Scientist: The target is an archaeal transglutaminase-like domain-containing protein.

Target sequence: MNLRTLWSAVARWTPWVFVAPRRYVGRGTKWGTFDFESWTERYEWREDEWNGWFDVARTPGETVEAETGDCEDYALVAASWALARGRTPVGLGFCFTSRLPVPRHAIAYDRDRVYSSGEVREESVDAFLDRTEYTWALRRRLA

Starting minibinder: MDIELFLRLIAIEAALSREIRRSRKSGKASPEELKALRAALSAVQEIIYEMQKKDEDDGDDADQ

A model of the two together, with the target as the first chain:
């Protein structure tokens, strides 16, 4: 099995948001009028019972309606809103705790904020990493 | 998209991100060295972004 084949197999399960993240964000002007600030206060982070590493991410619309999800679900909603608000550069961050490339957390970021599992802070990704257990991150810019 | 190049660039991004963090934590890297590492990371991230954007513009809807 070559590297390309292995990557494709892994990407089909959960990490596809990592390879082609623009396919998973919500599009359209409705995201700019979405009351993200109110919604994020109601959002309840929960660890997926199915061990979210292998789960297919919900659409951002489904996550908005549910008001709950894992870290990827929140990040996709936050990124969708930030994009529609023109807060570029906007992207997703995948955070790690070891040398193994196994993601442990997902965030969204924009030009001056980090969005992490219901928490919004005016900080850089580097600052986020400094205050958490995550030791490094990969970023996928959306715009 | 050249998948092998893409994956190699992601591996380089990971190595640079880890090296920047290690260098900041140790305090041994000069400001100039950290600036150079961040510039390199930024350059790699921009190449990855352009590859992703081009791939999406070329239409990858095999699982439509």
């Amino acid at each position: 099995m070559n590297l390309r084949t292995l990557w494709s197999a892994v990407a089909r399960w959960t990490p596809w948001v990592f390879v082609a993240p623009r396919r998973y964000v919500g599009r359209g002007t409705k995201w700019g009028t979405f009351d993200f600030e109110s919604w994020t206060e109601r959002y309840e982070w929960r660890e997926d019972e199915w061990n979210g590493w292998f789960d297919v991410a919900r659409t951002p619309g489904e996550t908005v309606e549910a008001e709950t999800g894992d870290c990827e679900d929140y990040a996709l909603v936050a990124a969708s809103w930030a994009l529609a608000r023109g807060r570029t550069p906007v992207g997703l961050g995948f955070c790690f705790t070891s040398r193994l490339p196994v993601p442990r957390h997902a965030i969204a970021y924009d030009r001056d904020r980090v969005y992490s599992s219901g928490e919004v802070r005016e900080e850089s990704v580097d600052a986020f990493l400094d205050r958490t257990e995550y030791t490094w991150a990969l970023r996928r810019r959306l715009a | 998209m050249d998948i092998e190049l893409f994956l190699r660039l992601i591996a380089i991004e990971a190595a640079l991100s880890r090296e920047i963090r290690r260098s900041r934590k140790s305090g041994k890297a000069s400001p100039e060295e950290l600036k150079a590492l961040r510039a390199a990371l930024s350059a790699v991230q921009e190449i990855i972004y352009e590859m992703q954007k081009k791939d999406e513009d070329d239409g990858d809807d095999a699982d439509q």

Colleague: Every structure and verdict here comes from computed predictions rather than measurements.

Scientist: Is the binder change p.Arg21Ser likely to gain or lose affinity?

Colleague: Likely to gain. In helix 1, Arg21 lies against target Leu129 and Thr135, hydrogen-bonds to their backbones and forms a salt bridge with Asp130. Serine keeps only the Thr135 bond, and the binder shifts, so a smaller residue may let it settle better. Ser21 is kept.

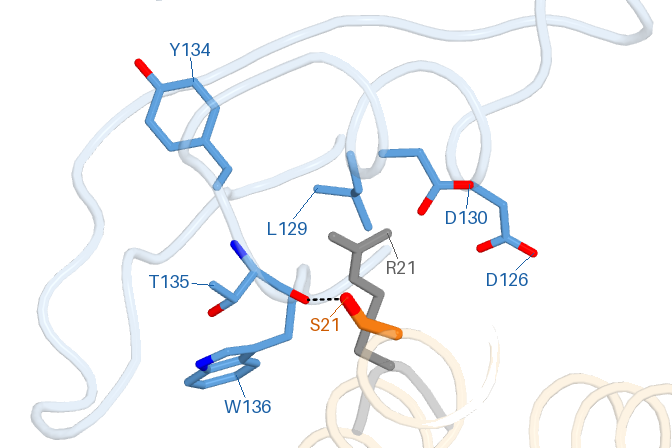
The p.Arg21Ser change near target Leu129, Asp130 and Thr135, with the old side chain gray, the new orange and target residues blue. These views use one predicted model apiece and draw its polar contacts as dashes; some don't hold up in repeat predictions, and the text doesn't count them.

Scientist: Is p.Arg18Ile predicted to bind worse than the best design so far?

Colleague: No, about equally. Either side chain rests on target Trp136. Binder Phe6 and Leu7 pick up contacts with target Val19 and Ala11, respectively, without evident benefit. Arg18 stays.

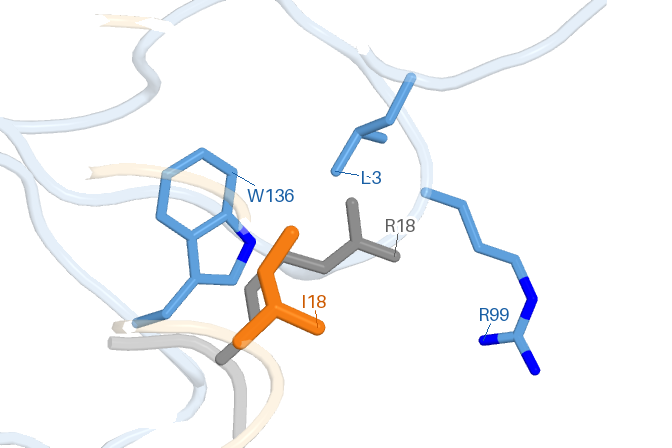
The p.Arg18Ile change near target Arg99 and Trp136.

Scientist: Would you label p.Ile10Thr beneficial, detrimental or neutral?

Colleague: Beneficial, by prediction. This helix 1 isoleucine touches target Phe18, Leu138 and Arg140. Threonine keeps the first two, adds Trp7 and hydrogen-bonds to Arg140. Its methyl and hydroxyl groups probably suit a spot where nonpolar surface meets a charge. Thr10 is kept.

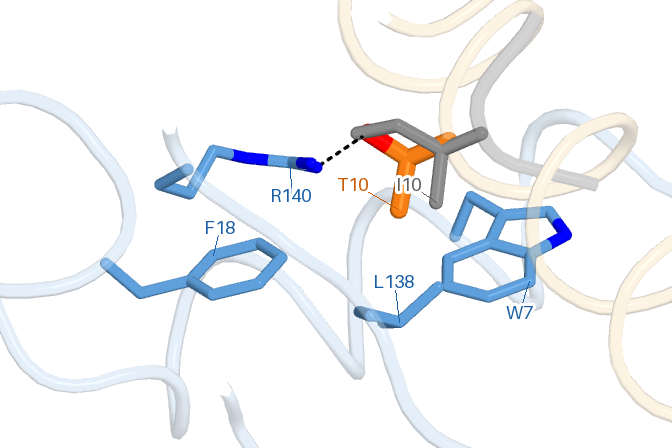
The p.Ile10Thr change among target Trp7, Phe18, Leu138 and Arg140.

Scientist: Should affinity rise or fall with p.Ser17Arg + p.Arg18Lys + p.Glu46Ala?

Colleague: It is predicted to fall sharply. Beforehand, binder Ser17 and Arg18 touch target Trp136, Ser17 bonds to the target's Ala137 backbone, and Glu46 in helix 2 pairs with target Arg141. The candidate cannot be placed reliably, so its contacts are unknown. Crowding at 17 or losing the salt bridge could contribute. All three changes are dropped.

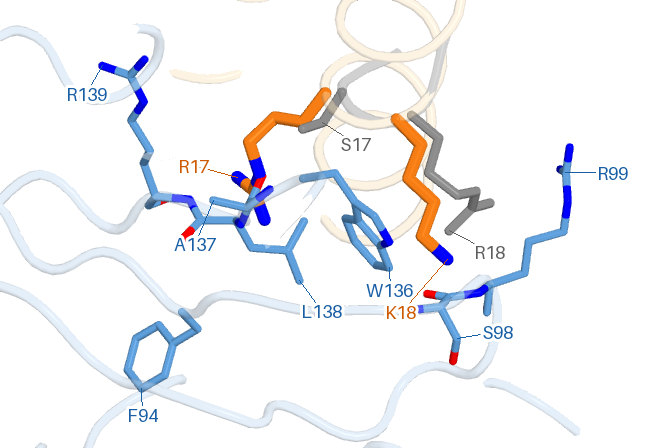
The p.Ser17Arg + p.Arg18Lys changes, laid onto the earlier pose, near target Trp136 and Ala137.

Scientist: Does p.Ala11Leu weaken predicted binding?

Colleague: No, it is equivalent. Binder Ala11 has no consistent partner, while leucine reaches target Trp7. That extra nonpolar contact brings no clear advantage, and alanine stays.

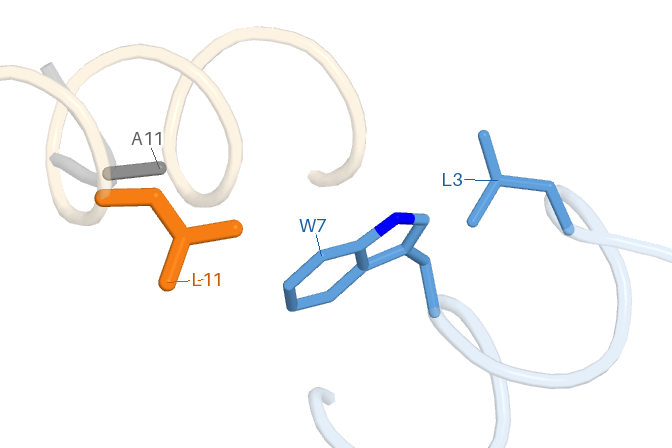
The p.Ala11Leu change near target Leu3 and Trp7.

Scientist: Which label fits p.Leu7Val?

Colleague: Neutral, as modelled. Both residues meet target Trp7 from early in helix 1, so the shorter side chain apparently suffices for that contact. Leucine stays.

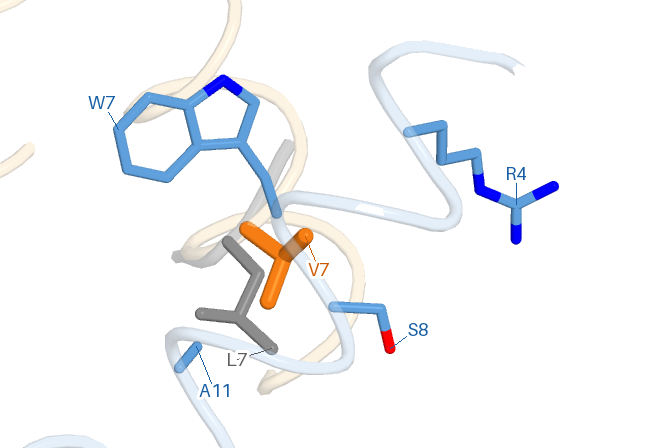
The p.Leu7Val change near target Trp7 and Ala11.

Scientist: Is a gain or loss expected from p.Arg22Glu + p.Glu46Tyr + p.Ile48Tyr?

Colleague: A large predicted loss. Binder Arg22 has no regular contact to lose, but Glu46 pairs with target Arg141 and Ile48 leans on target Arg140. No trustworthy arrangement emerges for the candidate. Bulky tyrosines might disrupt those helix 2 contacts, though no single change can be blamed. None is kept.

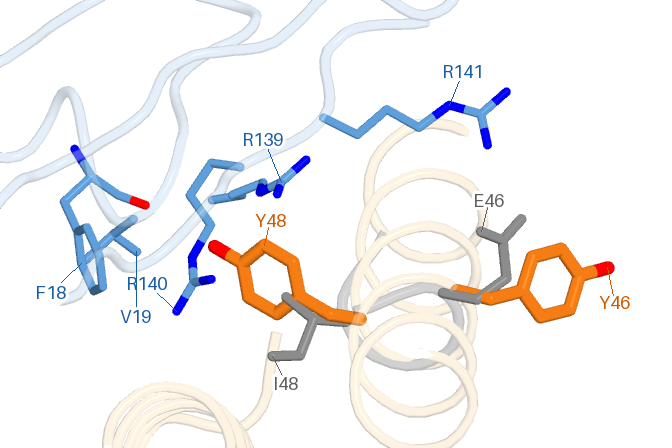
The p.Glu46Tyr + p.Ile48Tyr changes, laid onto the earlier pose, near target Arg140 and Arg141.

Scientist: Is p.Glu13Gln + p.Arg24Glu + p.Gln45Glu worse than the best design so far?

Colleague: Yes, it is predicted to be worse. Binder Gln13 still touches target Leu138 and bonds to the Arg139 backbone, but the salt bridge to Arg140 becomes a hydrogen bond. Binder position 24 loses its contact with target Asp126 and its bridge to Asp130, while position 45 meets target Arg139 either way. The lost charge pairs are plausible causes, and the candidate is set aside.

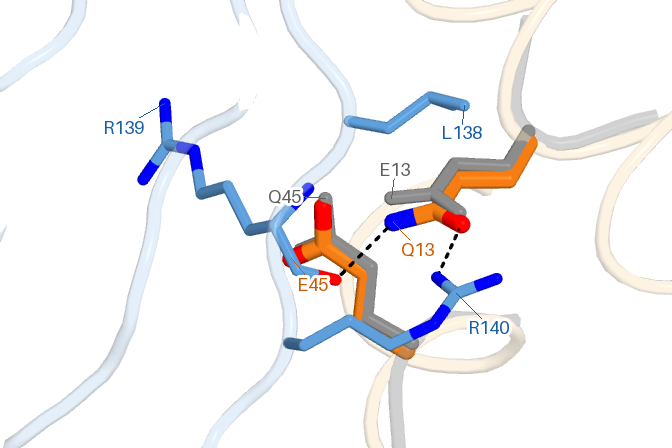
The p.Glu13Gln + p.Gln45Glu changes near target Leu138, Arg139 and Arg140.

Scientist: Is p.Leu7Phe + p.Glu56Asp + p.Gly59Tyr beneficial, detrimental or neutral?

Colleague: Predicted beneficial. Binder Phe7 keeps target Trp7 and adds Val10 and Thr14. In helix 2, Asp56 retains the salt bridge to target Arg22 and adds one to Arg23. That target Arg23 also pairs with binder Asp55 and supports Tyr59, where glycine had no lasting contact. Broader packing and charge pairing may both help, and the three changes go forward together.

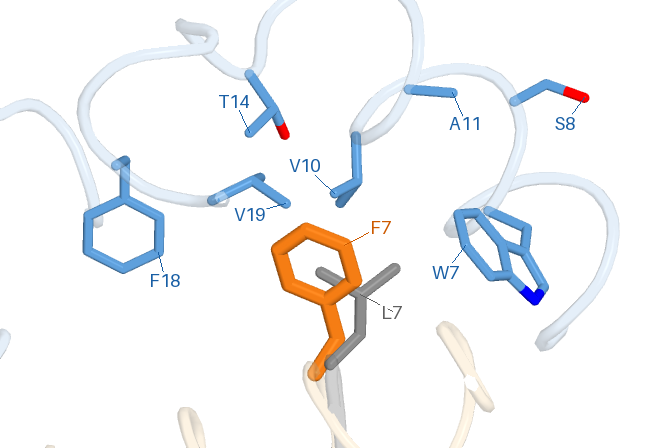
The p.Leu7Phe change near target Trp7, Val10 and Thr14.

Scientist: Would p.Ala11Gly gain or lose affinity?

Colleague: Likely neither; predicted affinity holds. Neither residue engages the target consistently. Glycine tends to loosen helices, but no cost is apparent here. Alanine stays.

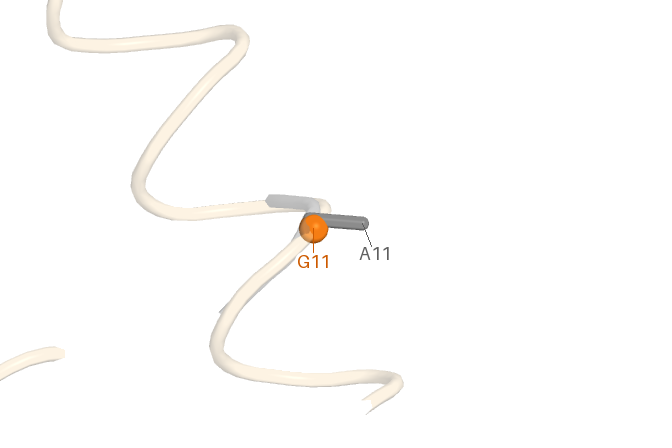
The p.Ala11Gly change, with no target residue close enough to draw.

Scientist: Is p.Asp60Arg expected to bind worse?

Colleague: No, it is predicted to bind better. Late in helix 2, Asp60 forms a salt bridge with target Arg27, whereas arginine lies against it despite their like charges. Binder Asp56 switches its bridges from target Arg22 and Arg23 to Arg27. That may offset the repulsion, but the contacts do not clearly explain the gain. Arg60 is kept.

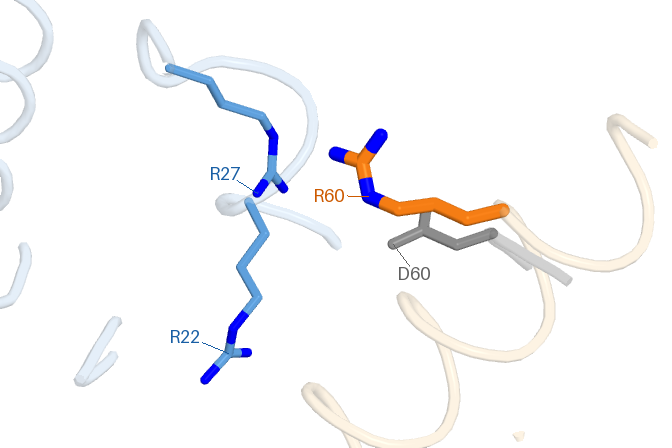
The p.Asp60Arg change near target Arg22 and Arg27.

Scientist: How would you classify p.Tyr59Glu?

Colleague: Detrimental, in the prediction. Tyrosine rests on target Arg23, while glutamate finds no stable partner despite its complementary charge. Target Arg22 regains its bridge to binder Asp56 but loses binder Tyr49. Packing seems more useful than negative charge at 59, and tyrosine stays.

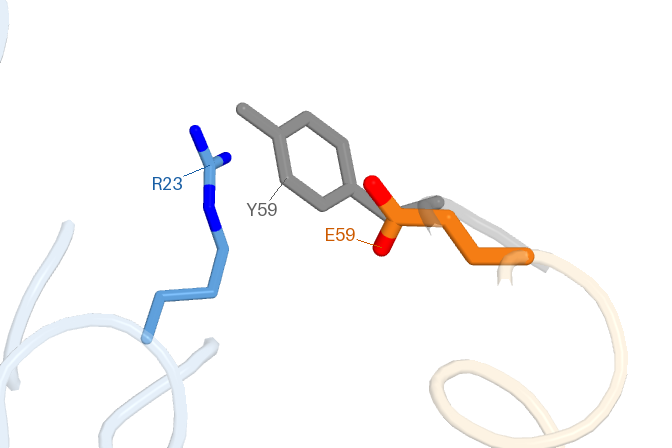
The p.Tyr59Glu change near target Arg23.

Scientist: Does p.Gln45Glu alone raise or lower affinity?

Colleague: Neither is expected. In helix 2, glutamine only grazes target Arg139, and glutamate sits against it without forming a salt bridge. This suggests the earlier loss involving this change came from position 13, 24 or both, although the background now differs. Gln45 stays.

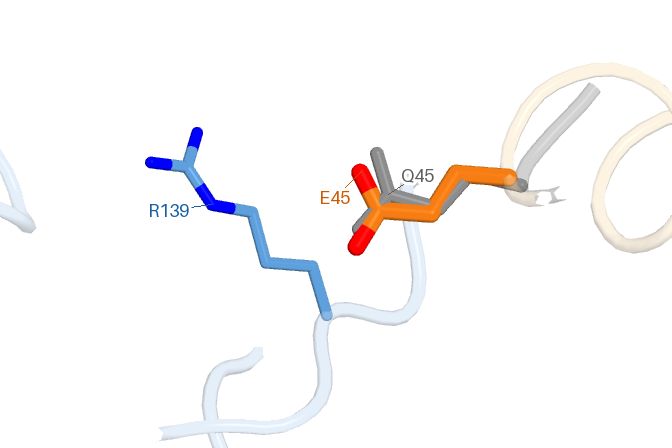
The p.Gln45Glu change near target Arg139.

Scientist: Is p.Phe6Tyr + p.Glu13Gln + p.Arg18Ile worse than the best design so far?

Colleague: Yes, modelled binding is weaker. Binder Phe6 touches target Phe18 and Val19; tyrosine keeps Val19 and hydrogen-bonds to the Phe18 backbone and Arg140. Binder Gln13 again forfeits the salt bridge to target Arg140, and Ile18 keeps target Trp136 but leaves Arg99. Binder Thr10 also loses target Leu138, and Ser17 its bond to target Ala137. Helix 1 may sit less well overall. Nothing is kept.

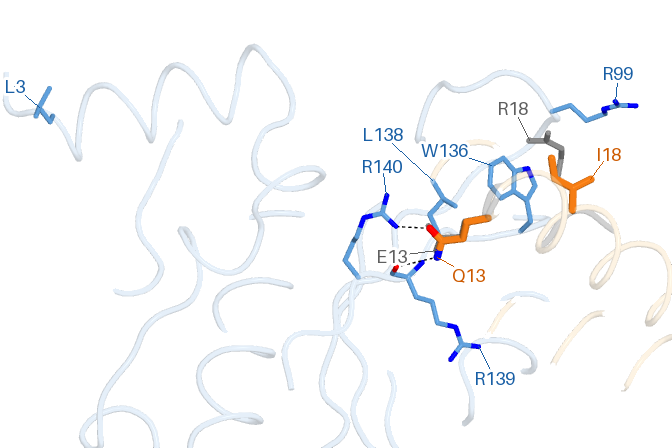
The p.Glu13Gln + p.Arg18Ile changes near target Arg99, Trp136 and Arg140.

Scientist: What label goes to p.Thr10Val + p.Glu13Gln + p.Lys53Ile?

Colleague: Strongly detrimental, by prediction. Binder positions 10 and 13 both lose their polar links to target Arg140, and position 10 also loses target Trp7. Ile53 rests on target Arg22, which lysine only brushed. Other contacts rearrange: target Arg140, for example, loses binder Ile48 but gains Phe6 and Gln52. Removing both original polar partners of that arginine may be the cost, though the changes are not separated. All are dropped.

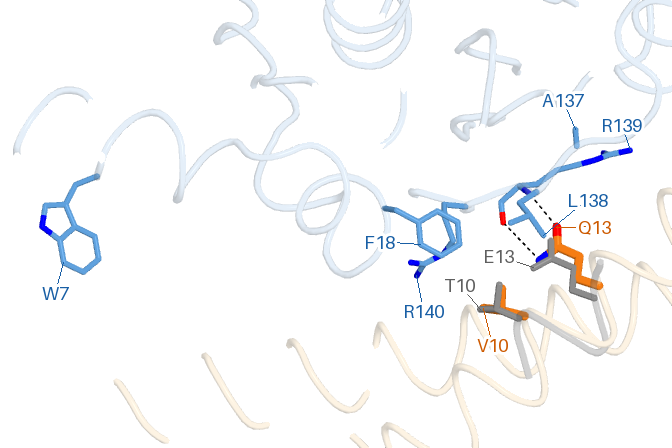
The p.Thr10Val + p.Glu13Gln changes near target Phe18, Leu138 and Arg140.

Scientist: Is p.Tyr59Arg likely to gain or lose affinity?

Colleague: Likely neither; computed affinity holds. Arginine lies against target Arg23 as tyrosine does, despite the like charge, while binder Tyr49 loses target Arg22. This again suggests that packing matters more than charge at 59. Tyrosine stays.

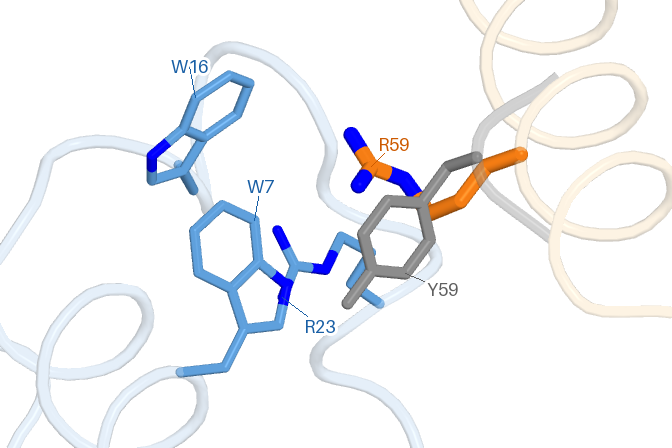
The p.Tyr59Arg change near target Trp16 and Arg23.

Scientist: Which design is best overall?

Colleague: The one carrying p.Leu7Phe + p.Ile10Thr + p.Arg21Ser + p.Glu56Asp + p.Gly59Tyr + p.Asp60Arg. It is predicted to be far better than the start, with a confidently modelled interface.

Its sequence: MDIELFFRLTAIEAALSREISRSRKSGKASPEELKALRAALSAVQEIIYEMQKKDDDDYRDADQ

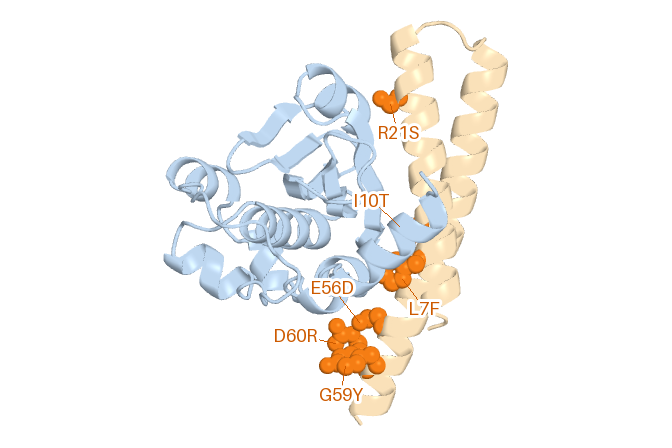
The whole final complex, with the target pale blue, the binder pale orange and side chains that differ from the start as orange spheres.

Scientist: What does this target want from a binder?

Colleague: The predictions favor nonpolar packing combined with polar links to the target strand running from Thr135 to Ala143. In the final helix 1, aromatic Phe6 and Phe7 cover target Ala11, Phe18 and Val19. Small, polar Thr10 and acidic Glu13 hold target Arg140. Serines at 17 and 21 bond to the strand's backbone, Ala14 and Arg18 meet target Trp136, and Arg24 pairs with target Asp126 and Asp130.

In helix 2, the favored design sets acids at 46, 55 and 56 against target Arg141, Arg23 and Arg27, respectively. Binder Ile48 and Tyr49 lie on the strand, and Gln52 bonds to the backbone of target Phe18 and Val19. Positions 59 and 60 appear to prefer large side chains that lie against target arginines over acids.

The predictions argue against returning to arginine at 21 or isoleucine at 10. They also suggest caution in replacing binder Glu13, Ser17, Arg24, Glu46 or Ile48, though that evidence comes only from combined changes. Positions 11, 18 and 45 tolerate the single changes tried, with no predicted gain.